Side-chain replacements in a minibinder against ribonuclease VapC

The target, ribonuclease VapC from Parvularcula sp.: MGRKALTIAPDTNVLIRAIVADDADQAIVAQRALDEASEVVISTPALCETVWALMKVYRWGSADVLATIQQLIEGANVSVDREAVDFGLRVMGKGADFADGMIAYDGARSGGIYVTFDRPVARNIAKAGLKVKTL

The starting binder, a 67-residue miniprotein: MSEEIKKLYEAYKGIYDKEEFEKLFSELLSMDLEELKEAMRESSRKGNLLDFFLAFAFYQILKEENR

The site combined the target's hydrophobic A18, I19, I28, L34, W60 and L72 with polar residues such as Q31, D35, D64, Q71 and E74. Binder helix 1 met target I28, helix 3 ran past target Q71 to A76, and helix 4 laid L49, L50, F52, F53 and F56 across the site. All structures and binding effects here are model predictions, and experiments might show otherwise.

Each step made several replacements in the current lead, initially the starting binder, and was judged against that lead.

Step 1. Under the A11S/I15K/L50W variant, interaction with the target was predicted to be strongly disfavoured. No reliable complex emerged. Binder I15 had packed against target I28 and R32, and L50 against target Q31 and D35, while A11 only grazed the surface. Lysine may have been repelled by R32, or tryptophan may have been too bulky. The lead was kept.

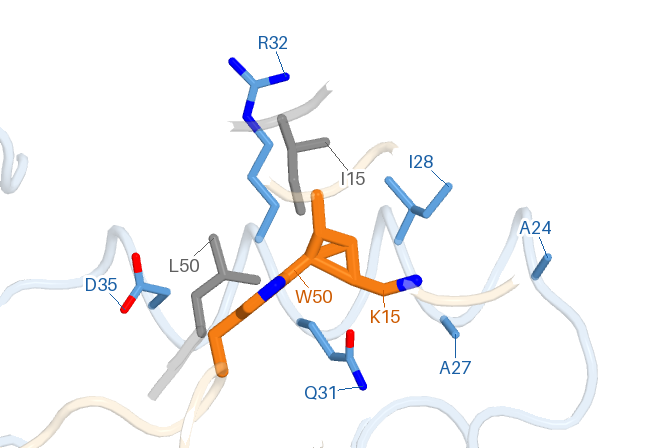
L50W and I15K near target I28, Q31, R32 and D35, with old side chains gray, new ones orange and target residues blue. Throughout, dashed lines are the polar contacts of just the one model drawn; a bond that most other predictions lack is treated as absent in the text.

Step 2. With A11M/S44A/R67Q, the predicted hold on the target tightened, and this variant became the current lead. Methionine packed against target A24 and I28, which alanine had scarcely reached. A44 gave up serine's hydrogen bonds to the backbone of target Q71 and G75 but kept the backbone bond to target A76. Position 67 stayed clear of the interface. Added hydrophobic contact plausibly helped, although its share was not isolated.

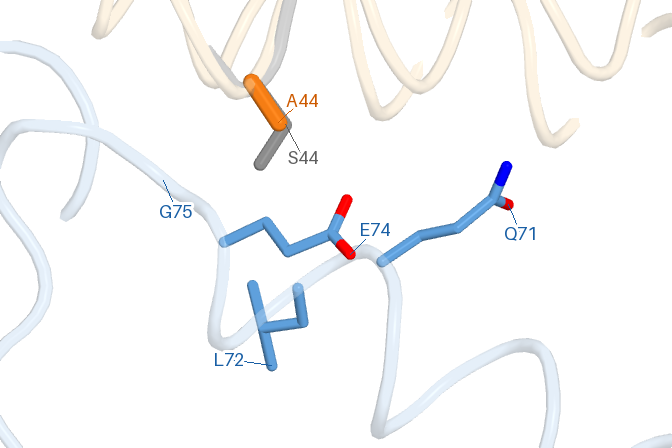
S44A beside target Q71, L72, E74 and G75.

Step 3. For R41L/A44H/F53L, computed binding was far lower, and the lead stood. The variant could not be placed with confidence. Binder R41 had rested on target Q71, A44 had bonded to the target backbone, and F53 had covered target A18, I19, Q31 and L34. Leucine may have underfilled that patch, and histidine may have crowded the backbone contact.

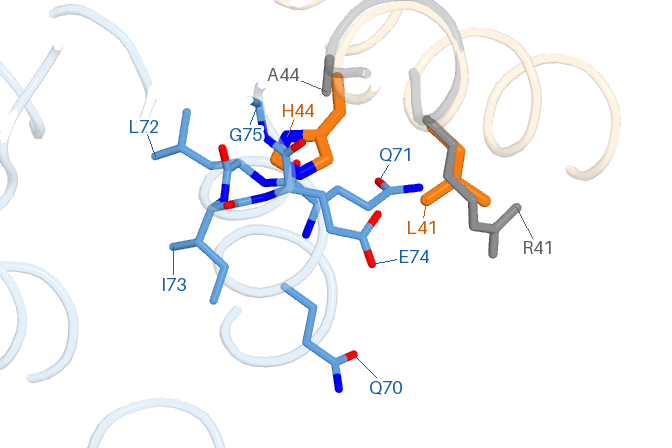
A44H and R41L near target Q71, E74 and G75, with the variant laid onto the earlier design's pose.

Step 4. On introducing I15V/L49V/L50V, predicted binding went down sharply, leaving no trustworthy pose, and the variant was dropped. Binder L49 had packed on target L34 and D35, and the backbones of both leucines had hydrogen-bonded to D35. Valine is shorter and suits helices less well than leucine, so it may have disturbed this anchor while also withdrawing position 15 from target I28.

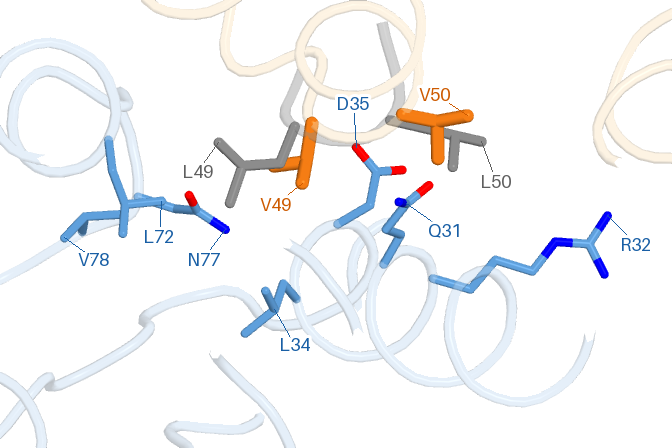
L49V and L50V around target Q31, L34, D35 and N77.

Step 5. Under A44N/F52I/F56W, modelled binding was much worse, so the lead was retained. N44 lost the bond to target A76, and I52 kept target Q71 but lost L72. Tryptophan at 56 left target I19 and W60 for D64 and A67, while keeping T68. Binder G47 now bonded to target A76 and L49 reached target V78, but these gains apparently did not offset the lost hydrophobic packing.

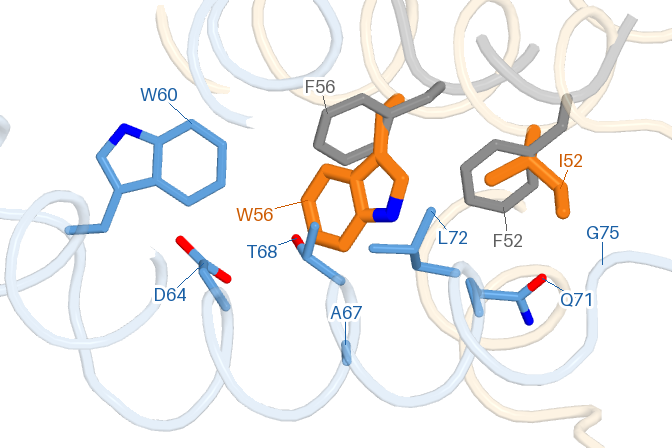
F56W and F52I with target W60, D64, A67, T68, Q71 and L72.

Step 6. Under the M11I/M40Q variant, interaction was predicted to be disfavoured, and neither replacement was kept. Isoleucine still packed on target A24 and I28, and glutamine still lay against target Q71. The unchanged partners left the decline unexplained, though methionine's flexible, nonpolar chain may have fitted better at either position.

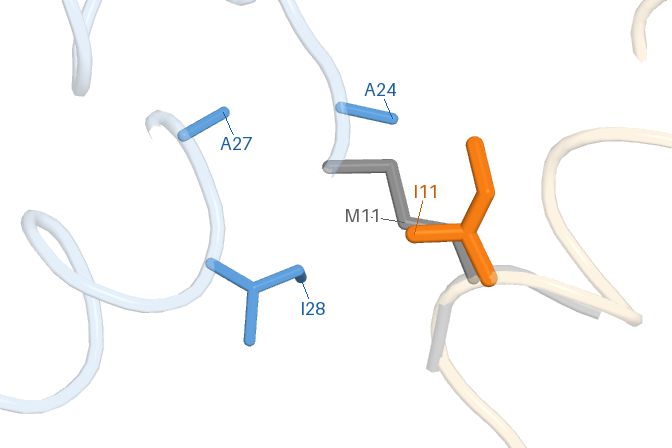
M11I beside target A24, A27 and I28.

Step 7. With I15A/A44F/L49N, the modelled hold loosened greatly, and the lead was unchanged. No dependable binding mode was found. Alanine removed most of the side chain that had met target I28 and R32, while asparagine put a polar group where leucine had touched target L34. Phenylalanine may also have been too large so near the backbone of target A76.

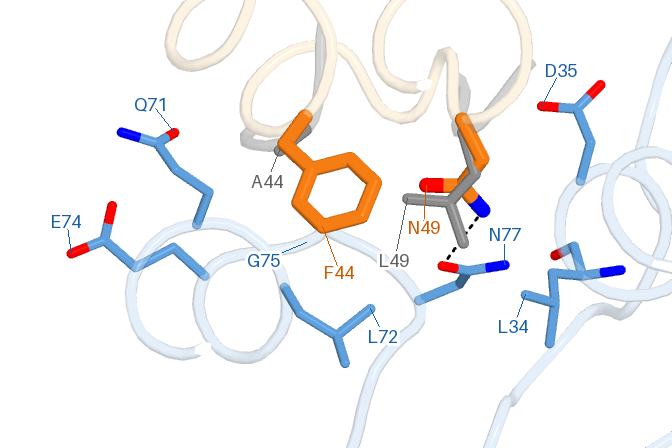
L49N and A44F near target L34, D35, E74 and G75.

Step 8. For Y12T/R45M/F53Q, predicted binding was far lower, with no credible complex, and the variant was discarded. Binder Y12 had packed on target I28 and hydrogen-bonded to target Q31, a reach threonine probably could not match. Glutamine replaced the ring covering target A18, I19 and L34 with a polar amide. Binder R45 only brushed the target in this lead, making it a less likely cause.

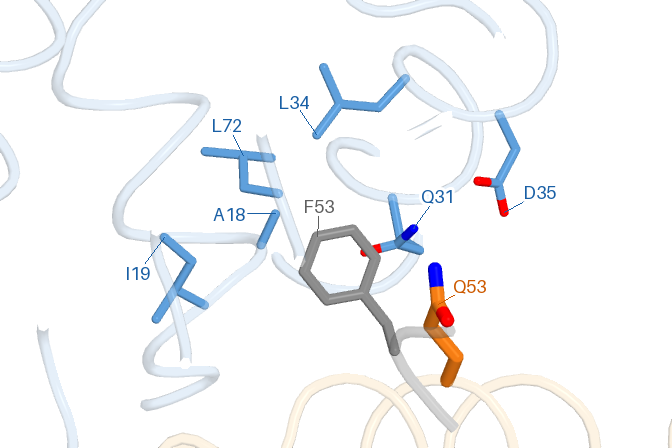
F53Q among target A18, I19, Q31 and L34.

Step 9. After M11A/R41K/F56K, computed binding went down steeply, and the lead remained. Alanine at 11 again only skimmed target A24 and I28, and lysine at 41 hardly met target Q71. K56 still lay along target W60 and T68 but lost I19. Packing thus thinned in separate places, and a charge beside the hydrophobic patch may have added to the cost.

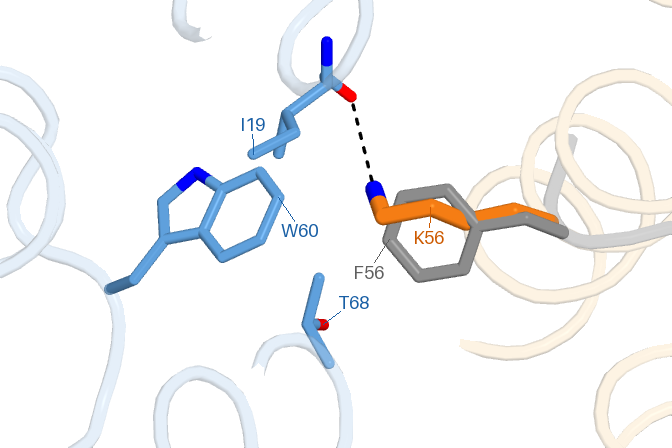
F56K with target I19, W60 and T68.

Step 10. Under Y12I/F52L/F56M, binding was predicted to be much worse, and the set was rejected. The pose became uncertain. Each replacement exchanged an aromatic ring for a smaller aliphatic chain, at the contacts with target I28, L72 and W60 respectively. Isoleucine also lacked tyrosine's hydroxyl for bonding to target Q31. Hydrophobic character alone appeared insufficient when all changed together.

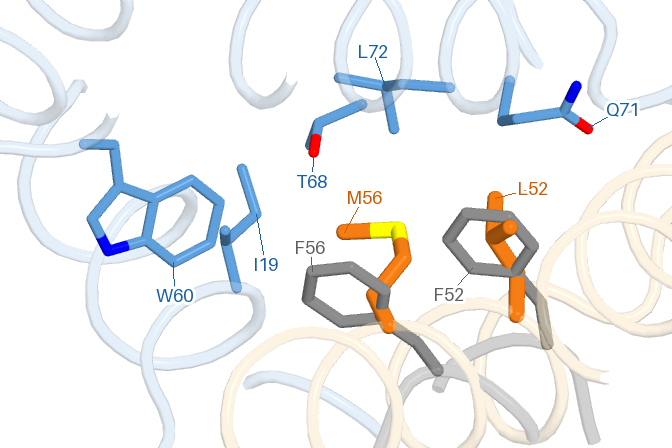
F56M and F52L near target I19, W60, T68, Q71 and L72.

Step 11. Under the G47S/F56Y variant, modelled interaction was disfavoured, and the lead was kept. Binder G47 had made a backbone hydrogen bond to target R3; serine instead touched target N77 and bonded to its backbone. Tyrosine kept target W60 and T68 and gained a hydrogen bond to T68, but lost I19. The new polar contacts apparently did not repay those given up.

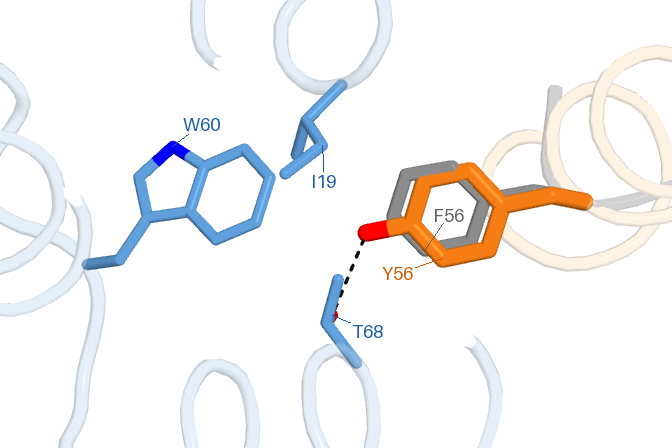
F56Y beside target I19, W60 and T68.

Step 12. With M11F/F53Y, the predicted hold loosened greatly, no convincing pose remained, and both replacements were set aside. Tyrosine added only a hydroxyl to the ring that had sat among target A18, I19, Q31 and L34, but burying that group without a partner would be costly. A rigid phenylalanine at 11 might equally have clashed with target A24 and I28.

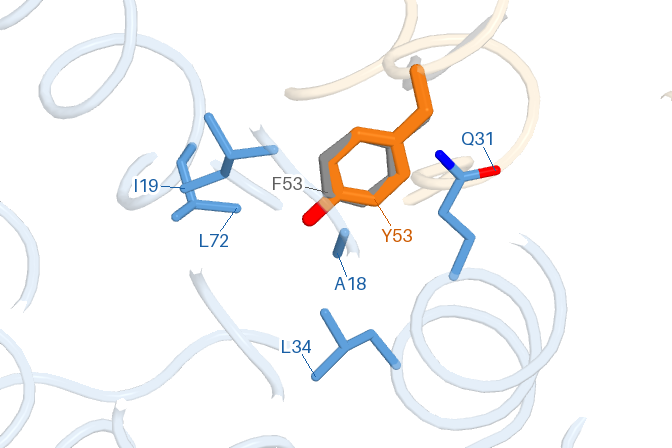
F53Y among target A18, I19, Q31 and L34.

Step 13. For R41T/L49S/F52V, computed binding was far lower, and the lead stood. The complex could not be modelled reliably. Every side chain was shortened, probably reducing the packing of binder 41 and 52 on target Q71, of 52 on target L72, and of 49 on target L34. As in steps 4 and 7, losing L49 accompanied losing the pose, though never as the sole change.

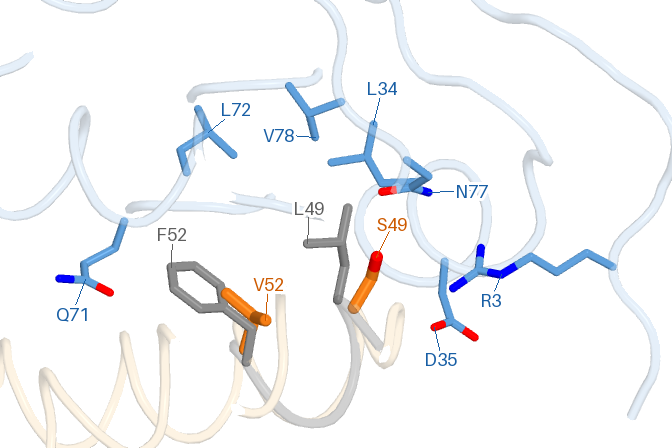
L49S and F52V near target L34, D35, Q71 and L72.

Step 14. On introducing L8I/R41S, predicted binding went up, and the variant became the current lead. Arginine had simply packed against target Q71, whereas serine hydrogen-bonded to it. A short hydroxyl-bearing chain may suit that exposed amide better than a long, mobile one. Position 8 had no lasting target contact before or after, although an indirect effect could not be excluded.

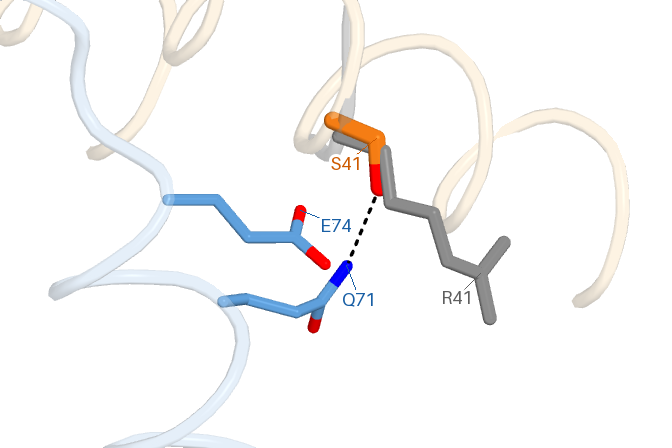
R41S beside target Q71 and E74.

Step 15. Under N48K/F52M/L62K, modelled binding was better, and all were carried into the current lead. M52 kept target L72 but released Q71. K48, like asparagine, only grazed target D35, and K62 stayed off the interface. Elsewhere, binder G47, L49 and L50 gained contact with target R3, N77 and Q31 respectively. Binder K37 lost a backbone bond to target Q71, and F56 lost target I19 and T68. The binder may have settled differently, perhaps helped by positive charge near D35, but no single cause was evident.

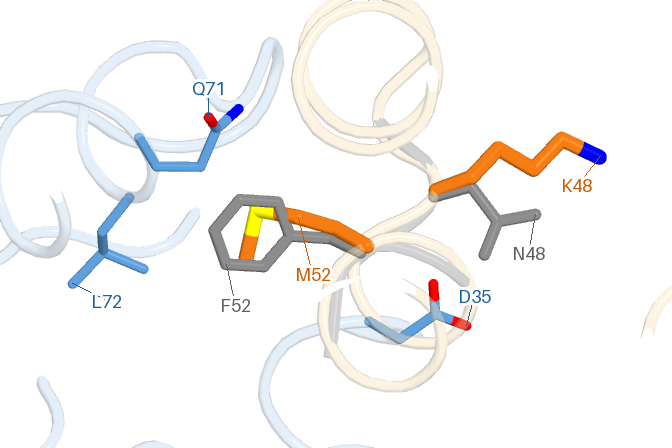
F52M and N48K with target D35, Q71 and L72.

Step 16. Under the K37Y/L54F variant, interaction was predicted to be disfavoured, and the lead was retained. Tyrosine packed on and hydrogen-bonded to target Q71, which lysine had hardly reached, while position 54 remained off the interface. Binder L50 took over contact with target R32 from I15, and F56 regained target T68. These contacts did not explain the decline; the larger F54 may have strained the binder's own packing.

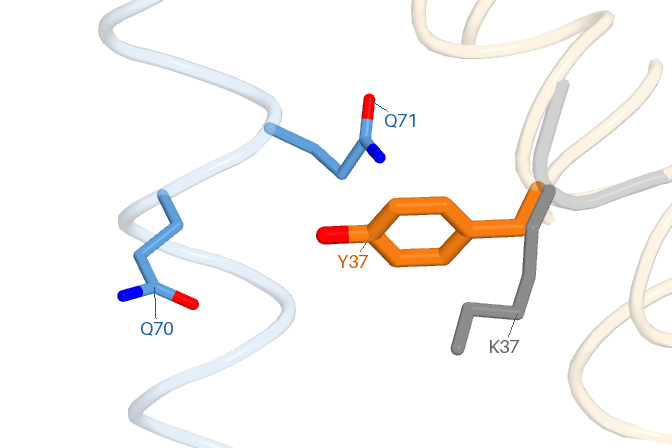
K37Y beside target Q70 and Q71.

Step 17. With M11E/Y12F/G47Q, the computed hold loosened greatly, and the variant, which lacked a reliable pose, was dropped. Glutamate brought a charge to where methionine had covered target A24 and I28. Phenylalanine removed the hydroxyl that had bonded to target Q31. Glutamine may have restricted the loop that presented the binder's backbone to target R3.

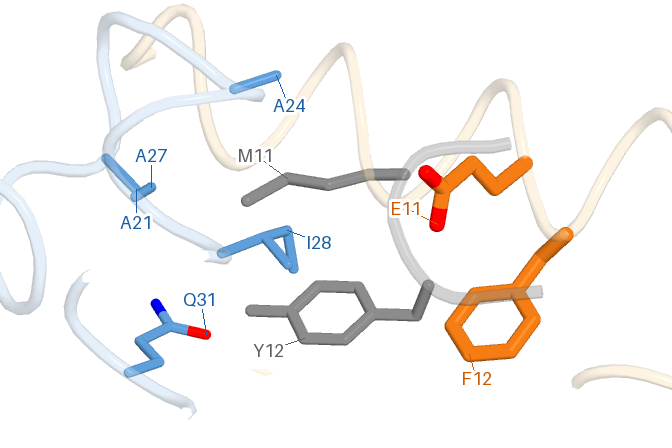
M11E and Y12F near target A24, I28 and Q31, with the variant laid onto the earlier design's pose.

Step 18. For Y12R/A44G/K48V, predicted binding was far lower, and the lead remained. No confident placement was obtained. Arginine replaced the ring on target I28, and valine removed the positive charge near target D35. Glycine lacked the methyl group that by now packed on target E74, and may have loosened helix 3 where it bonded to target A76.

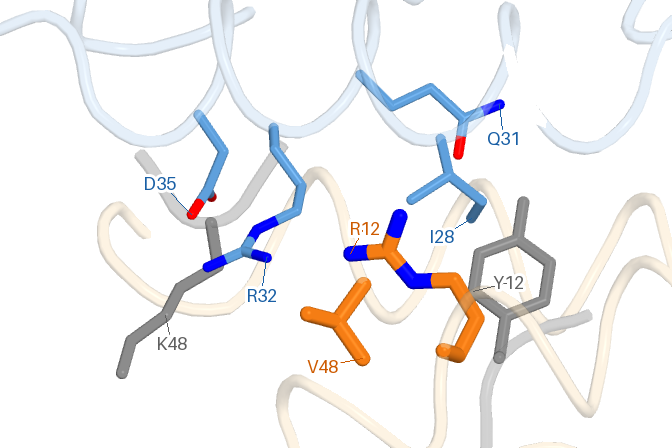
Y12R and K48V near target I28, Q31, R32 and D35, with the variant laid onto the earlier design's pose.

Step 19. After Y12R/Q60F, modelled binding went down sharply, and neither replacement was adopted. Arginine preserved tyrosine's packing on target I28 and its hydrogen bond to target Q31, but neighbouring binder M11 lost I28, while L50 gained target R32. Binder F60 lost glutamine's slight touch on target W60. Arginine may have unsettled helix 1, though the contacts only partly explained so large a fall.

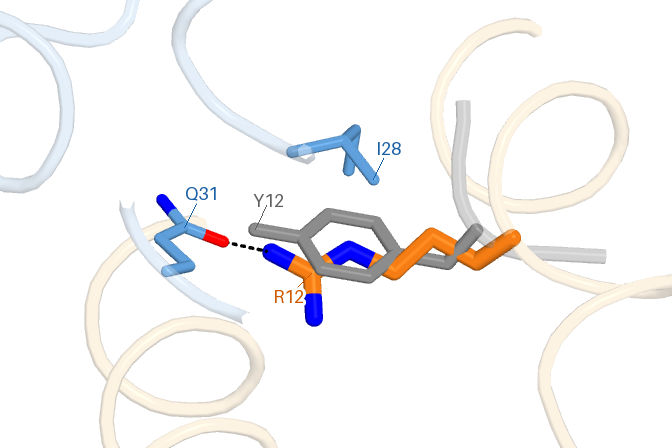
Y12R beside target I28 and Q31.

The best design overall came from step 15 and was predicted to bind far better than the starting binder. It carried L8I/A11M/R41S/S44A/N48K/F52M/L62K/R67Q.

Its sequence: MSEEIKKIYEMYKGIYDKEEFEKLFSELLSMDLEELKEAMSESARKGKLLDMFLAFAFYQIKKEENQ

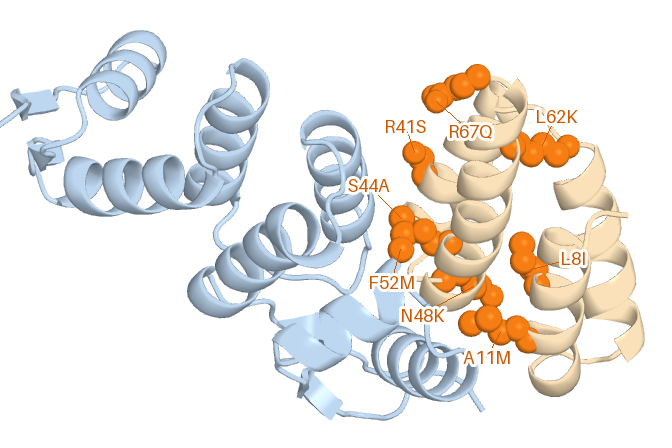
The whole final complex, with the target pale blue, the binder pale orange and side chains that differ from the start as orange spheres.

Because replacements always came in groups, the preferences at each position remained inferences. The predictions favoured a hydrophobic centre on binder helix 4: F53 over target A18, I19 and L34, F56 against target W60, and flexible M52 on target L72. They also favoured leucines at 49 and 50, whose backbones bonded to target D35. On helix 1, they favoured M11, Y12 and I15 around target I28, with the tyrosine bonding to target Q31.

At the polar edge, the predictions favoured small binder residues: S41 bonding to target Q71 and E74, A44 close against target E74 and A76, and G47 offering its backbone to target R3. Binder K63 kept a salt bridge with target D64, although that position was never varied.

The predictions disfavoured variants that shortened the leucines, replaced Y12, F53 or F56, enlarged positions 44 or 47, or put charge on the hydrophobic contacts. Extra hydrogen bonds did not by themselves ensure better predicted binding.